Side-chain changes in a minibinder against a histidine phosphatase family protein

The binder covers a largely helical surface of its target, a histidine phosphatase family protein, where aromatic and aliphatic side chains lie among charged ones and adjoin several loops. All structures and binding effects here are computed estimates that would need testing by experiment.

Target sequence: MKVNVFLLRHAKVDGAAALYGHTDVGVKAEQNNQALQALLSESLNVSRVISSPLSRCMNLAKPFSEQSGIELSIEPAFAEMDFGDYDGVPFDRMSKKEWQTLEPFWSTPATCQLPNAETLDDFHLRVSKAWQQLIQTNQHTLLVCHGGVIRQILADVLGLDWRNPKLYAALAIGNATVTHLQFDSRYPMMINVKVIGQPIASFTLMG

Starting minibinder, 76 residues: GGLSNAEFVKKAYRAYRRYRRAGGRANGELPEELRFHVKAVVYFMDFEDTLEALEELKDEPDHKEFVEALRRERNR

Computed backbone of the complex, before any changes:
């Protein structure tokens, strides 16, 4: 039996340019509503919805579950990376000292830990564990989560180096986009990437 | 608040423009603060937001050179 897993990145955040990890920032309502309508009109063959606990994911996952009748569960392991003291801090308000502390994180995220932040290693471990548990259930799944989480999952599936900063800079996982993974339940180690970062709202513009 | 993603990209462009007007070379080593802004754009901003801001700047001086500076950082 072919099993579908759809990874959906939340709609665009309604906030300043910043690292948004555990800071519970909201989303732009228009894009979120467009994504919701697109999901409801799609014939996604899913038997469950899993969501990050953060509001920017729940604002899409909860109304989708309620209106589709598909069961929702919350998985804290799929929350975005915690950026600690820099989480939710607007870039244009940072001091020179704060910028100097942040700079090596962008180019060498695996060896630079921001103050009071989760390490990239710990982020990788929790996401990888939750991902392995998800695929072992052989259930058609919609996972509503974050750009960092989706990139970690793709790195696992494709054997990419999750420490490489280009995974975060160059792999285009846009807001309100779907990444489609598929495997056969008889051969669960053979995961195919069918689509990366396809905008969901573009399917429903003809309303 | 702070600046949106697109506003931050435009701020980075204006810093690049000042660097160029002060005699900075298009392919030269960027001053520290400008380098921080370029890295933030390259490594953090959603590409769609960056493209939107760059389109609004398409007729501004040094636009192509600024885009090339972003491209060089992205391809490191």

Binder helix 2 runs along target W99, E103 and W106, while binder F8 and F44 meet target F91. Near the binder's N-terminus, L3 forms backbone hydrogen bonds with target A17 and D92. Binder E32, R35, D46 and D49 form salt bridges with target K96, E103, R9 and K12, respectively. Each variant is built on and compared with the incumbent, the best design so far.

The variant with F36->N, A40->L and N75->Y is expected to bind on par with the starting design, which stays. In helix 2, N36 gives up packing against target Q100 but hydrogen-bonds to W106 and the W99 backbone, while L40 reaches target F91 and W99 as well as W106. In helix 4, Y75 loses a marginal contact with target K166. Gains and losses may cancel.

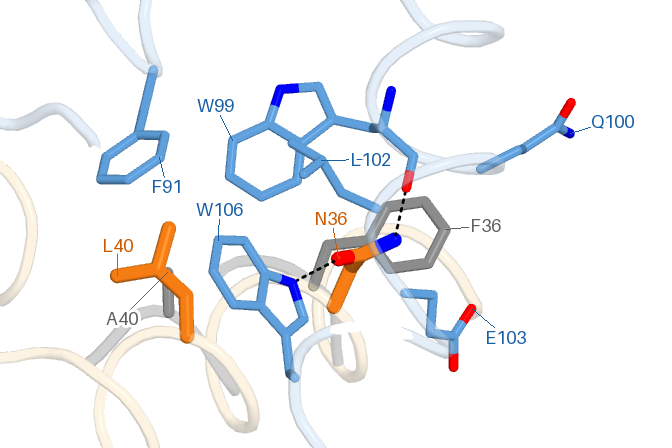
F36->N and A40->L near target F91, W99 and W106, with old side chains gray, new ones orange and target residues blue. Throughout, dashed lines are the polar contacts of just the one model drawn; the text counts only contacts that most of the models share.

In predicted binding, K39->A is an improvement and becomes the incumbent. This helix 2 lysine lies against target W106 and forms a salt bridge with E103; alanine keeps only the W106 contact. Binder F44 now reaches target L102, while binder A40 leaves W106. The bridge may be dispensable because binder R35 already pairs with E103, and a small nonpolar group may sit better beside the tryptophan.

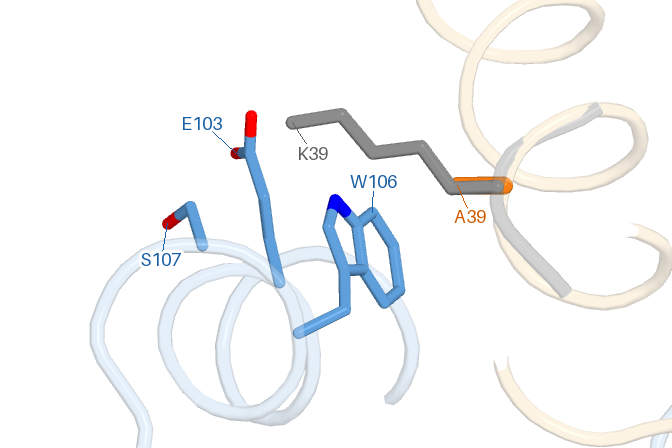
K39->A beside target E103, W106 and S107.

Carrying D46->L, the binder is expected to attach less firmly. The aspartate, in the loop after helix 2, pairs with target R9, whereas leucine only grazes target R9, I173 and N175. It apparently offers too little packing to repay the lost salt bridge.

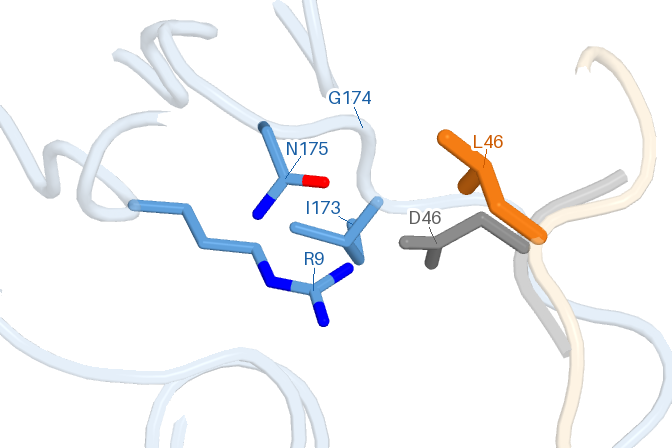
D46->L beside target R9, I173 and N175.

Per the model, F36->N alone probably does not alter affinity, and it is not kept. The incumbent's phenylalanine covers target W99, Q100, E103 and W106, while asparagine touches just the two tryptophans. With contacts elsewhere both gained and lost, a ring here seems not to be essential.

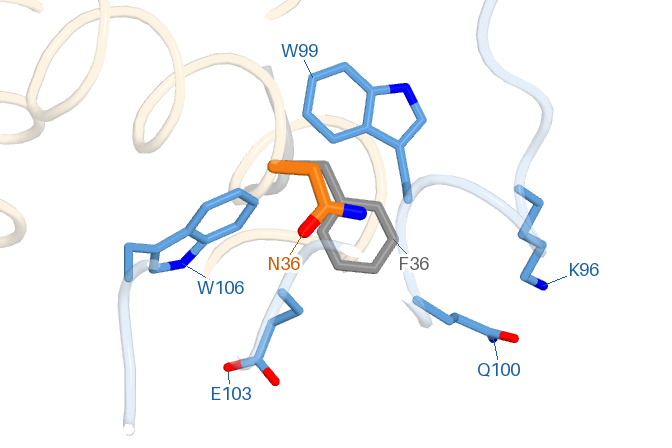
F36->N among target W99, Q100, E103 and W106.

The F8->R variant is predicted to bind far more weakly than the incumbent. From helix 1, phenylalanine nestles against target F91, D92 and W99. The variant cannot be placed reliably on the target, so its contacts are unknown, but a flexible, charged side chain is plausibly a poor substitute in this aromatic cluster.

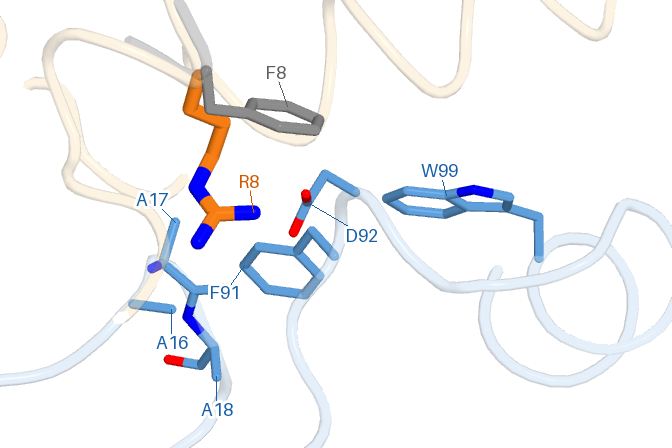
F8->R laid onto the earlier design's pose, near target F91, D92 and W99.

In modelled binding, F36->R is a step backward. Of the ring's partners, arginine retains only target W99, and binder E32 loses its hydrogen bond to target Q100. Since asparagine is tolerated here, the likelier cause is arginine's length or charge, or the lost contact with target W106.

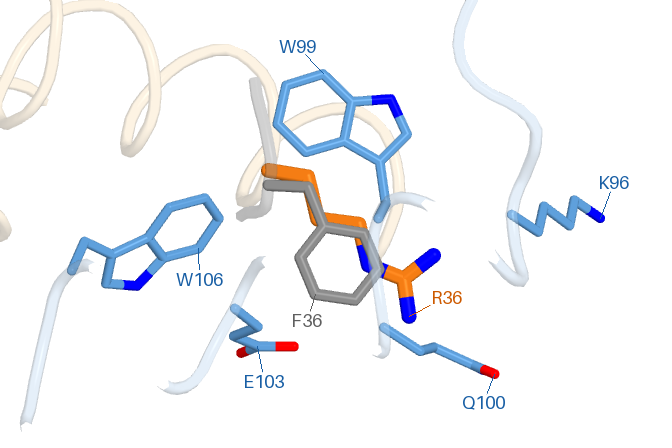
F36->R among target K96, W99, Q100 and W106.

With V42->W, the binder is predicted to attach much less firmly. Either residue at this helix 2 position merely brushes target A169, but the variant loses the bridge from binder D46 to target R9. The bulky indole may disturb the binder's own packing and the loop that follows.

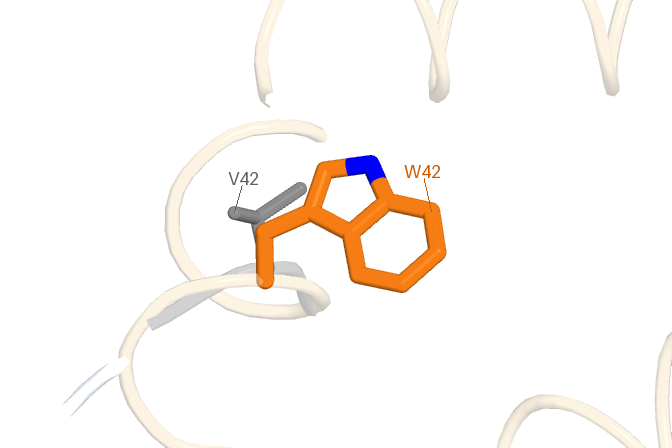
V42->W, with no target residue close enough to be drawn.

Per the model, L3->I, K11->E and F44->M together probably lower affinity. I3 keeps the backbone hydrogen bond to target A17 but loses the one to D92, and E11 in helix 1 loses a faint contact with that aspartate. At the end of helix 2, M44 holds target L19, F91 and W106 but releases L102 and F105. A flat ring may fill this hydrophobic site better, though no single change can be blamed.

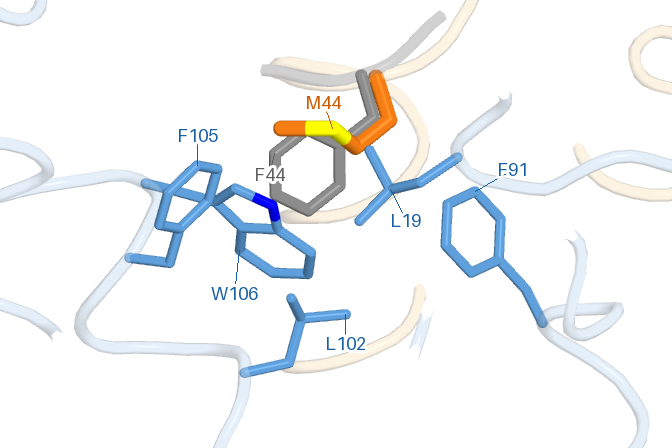
F44->M among target L19, F91, L102, F105 and W106.

The F36->Y variant is predicted to bind more strongly, and it becomes the incumbent, with A39 retained. Tyrosine preserves the packing against target W99, Q100, E103 and W106 and adds a hydrogen bond to E103. Binder H37 and Y43 also pick up target W99 and P165, respectively. The benefit likely comes from combining a broad ring with a polar tip suited to the nearby carboxylate.

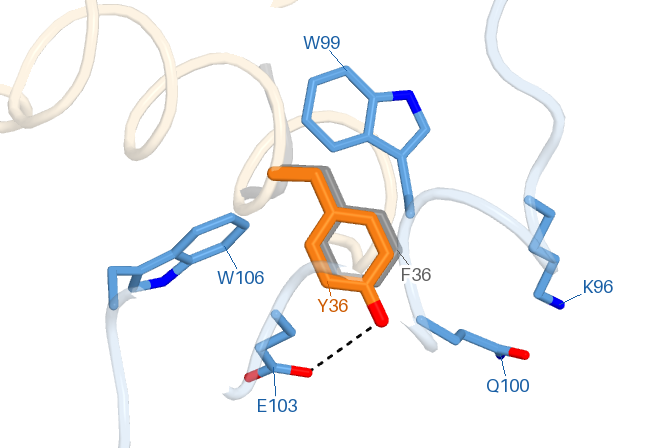
F36->Y among target W99, Q100, E103 and W106.

In computed binding, N5->M is a step back from the incumbent. Both helix 1 residues rest against target A17, so the local contact does not explain the result. Elsewhere, binder D46 gains a bridge to target R151, but binder Y36 and F44 lose target W106 and L19, respectively, among other shifts that suggest a less favorable seating.

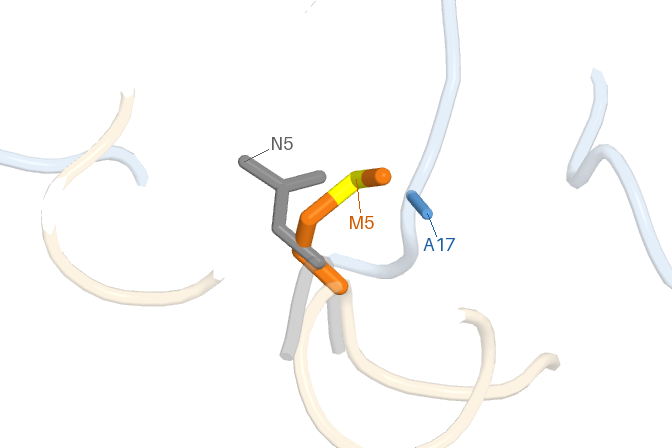
N5->M beside target A17.

Carrying V42->L, the binder is expected to hold far less firmly. Leucine, like valine, only skims target A169, yet binder H37 and Y43 come away from target W99 and P165. With tryptophan also costly, this position appears to have little room for a larger side chain.

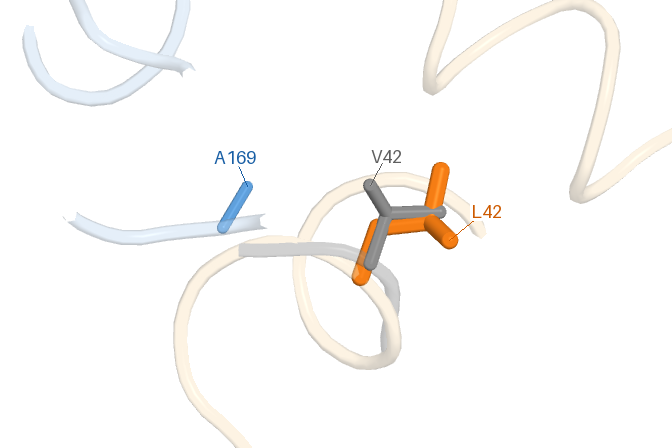
V42->L beside target A169.

Per the model, R76->P probably leaves affinity unchanged, and the incumbent stands. The binder's C-terminal residue makes only glancing contact with target K166 in either form, so little seems to depend on its side chain.

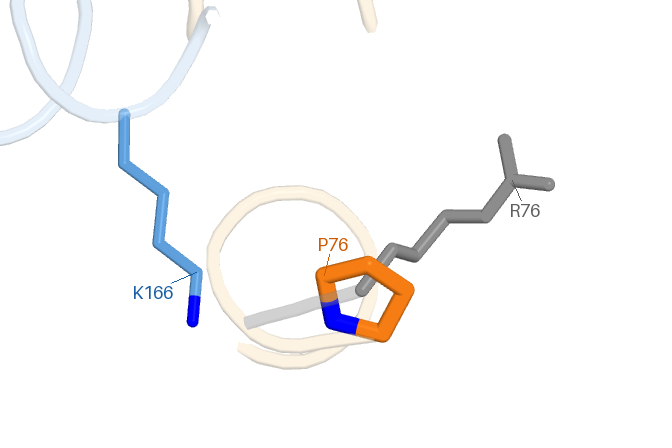
R76->P beside target K166.

The variant with G1->S, N5->H and D49->A is expected to show weaker binding. The N-terminal S1 remains peripheral, near target A16 and P90, and H5 still meets target A17. In helix 3, A49 cannot form the salt bridge to target K12, and the bridge from binder D46 to target R9 also disappears. Those losses are a plausible cause, but D49->A is not tested alone.

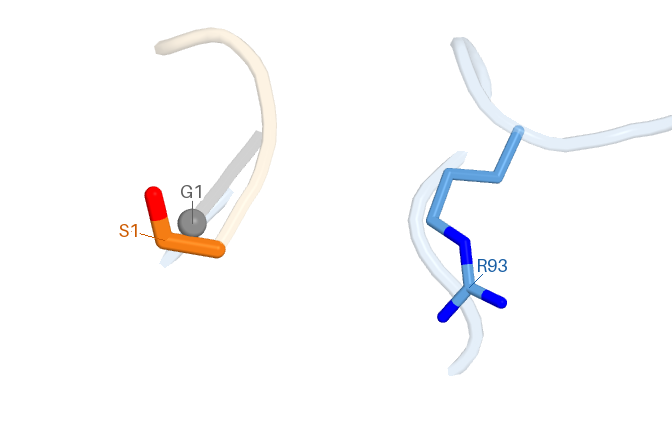
G1->S beside target R93.

In predicted binding, E48->L is a large step backward. This helix 3 glutamate scarcely reaches target G174, leucine has no stable target partner, and binder Y43 loses target P165. Such small differences do not explain so large an effect; the glutamate may matter for local structure or charge balance.

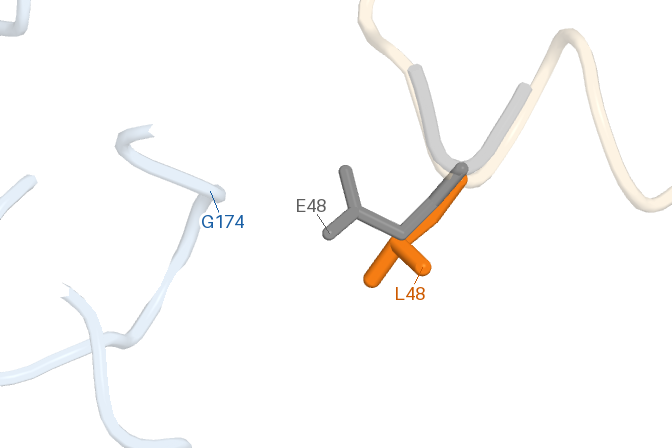
E48->L beside target G174.

Carrying N5->Y, K11->H and E32->T, the binder is modelled as attaching less firmly. Y5 stays against target A17 and adds a hydrogen bond to the A18 backbone, while H11 loses a light touch on target D92. In helix 2, T32 forfeits both the salt bridge to target K96 and the hydrogen bond to Q100. That loss may outweigh the new bond, although the effects cannot be separated.

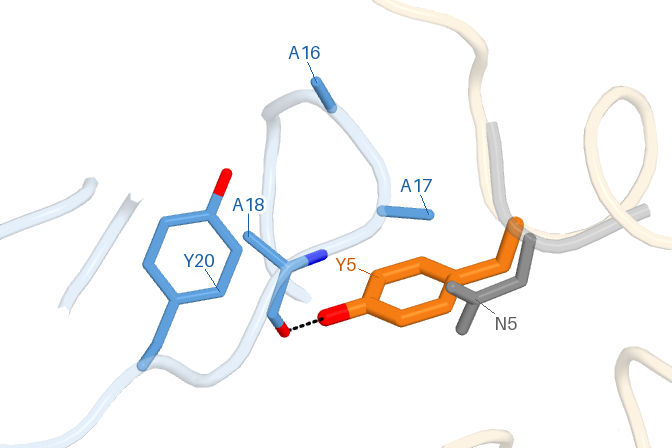
N5->Y beside target A16, A17, A18 and Y20.

Per the model, A6->V, M45->I and F47->W together probably boost affinity, and all are kept. V6 in helix 1, like alanine, has no lasting target contact, and I45 in the loop preserves methionine's packing against target F91. W47 in helix 3 newly grazes target A172. Binder F8 gains target A17, while binder H37 loses target W99. These modest shifts leave the gain largely unexplained; better packing within the binder is possible, and the credit belongs to the set.

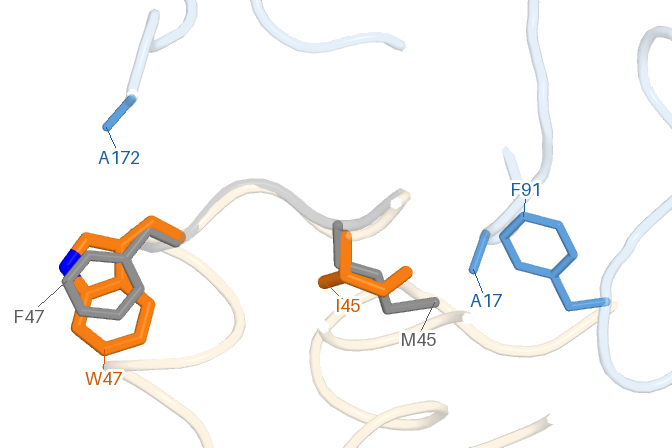
M45->I and F47->W near target A17, F91 and A172.

The best design overall carries A6->V, F36->Y, K39->A, M45->I and F47->W. It is predicted to bind far better than the start, with a confidently modelled interface.

Final sequence: GGLSNVEFVKKAYRAYRRYRRAGGRANGELPEELRYHVAAVVYFIDWEDTLEALEELKDEPDHKEFVEALRRERNR

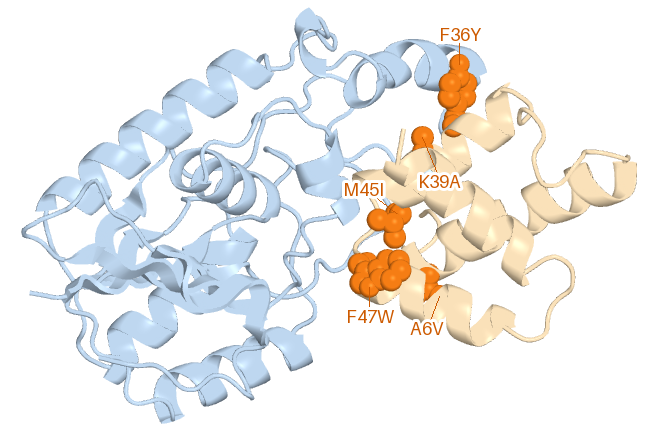
The whole final complex, with the target pale blue, the binder pale orange and side chains that differ from the start as orange spheres.

The predictions favor a binder that meets this target's aromatic surface with rings of its own. Binder F8 belongs against target F91 and W99, and tyrosine is the best residue tried at position 36, where it covers target W99 and W106 and hydrogen-bonds to E103. Alanine is preferred to lysine at binder position 39. Binder Y43 and F44 extend the packing around target W106, though neither is tested alone, and binder V6, I45 and W47 are favored as a group.

Around that center, the predictions favor an acid at binder position 46, facing target R9. Combined changes give weaker support for keeping binder E32 and D49 opposite target K96 and K12, and for preserving the backbone hydrogen bonds of binder L3. The binder changes to avoid are arginine at 8 or 36, methionine at 5, leucine at 46 or 48, and side chains larger than valine at 42. Positions 42 and 48 hardly touch the target, yet predicted binding depends heavily on both.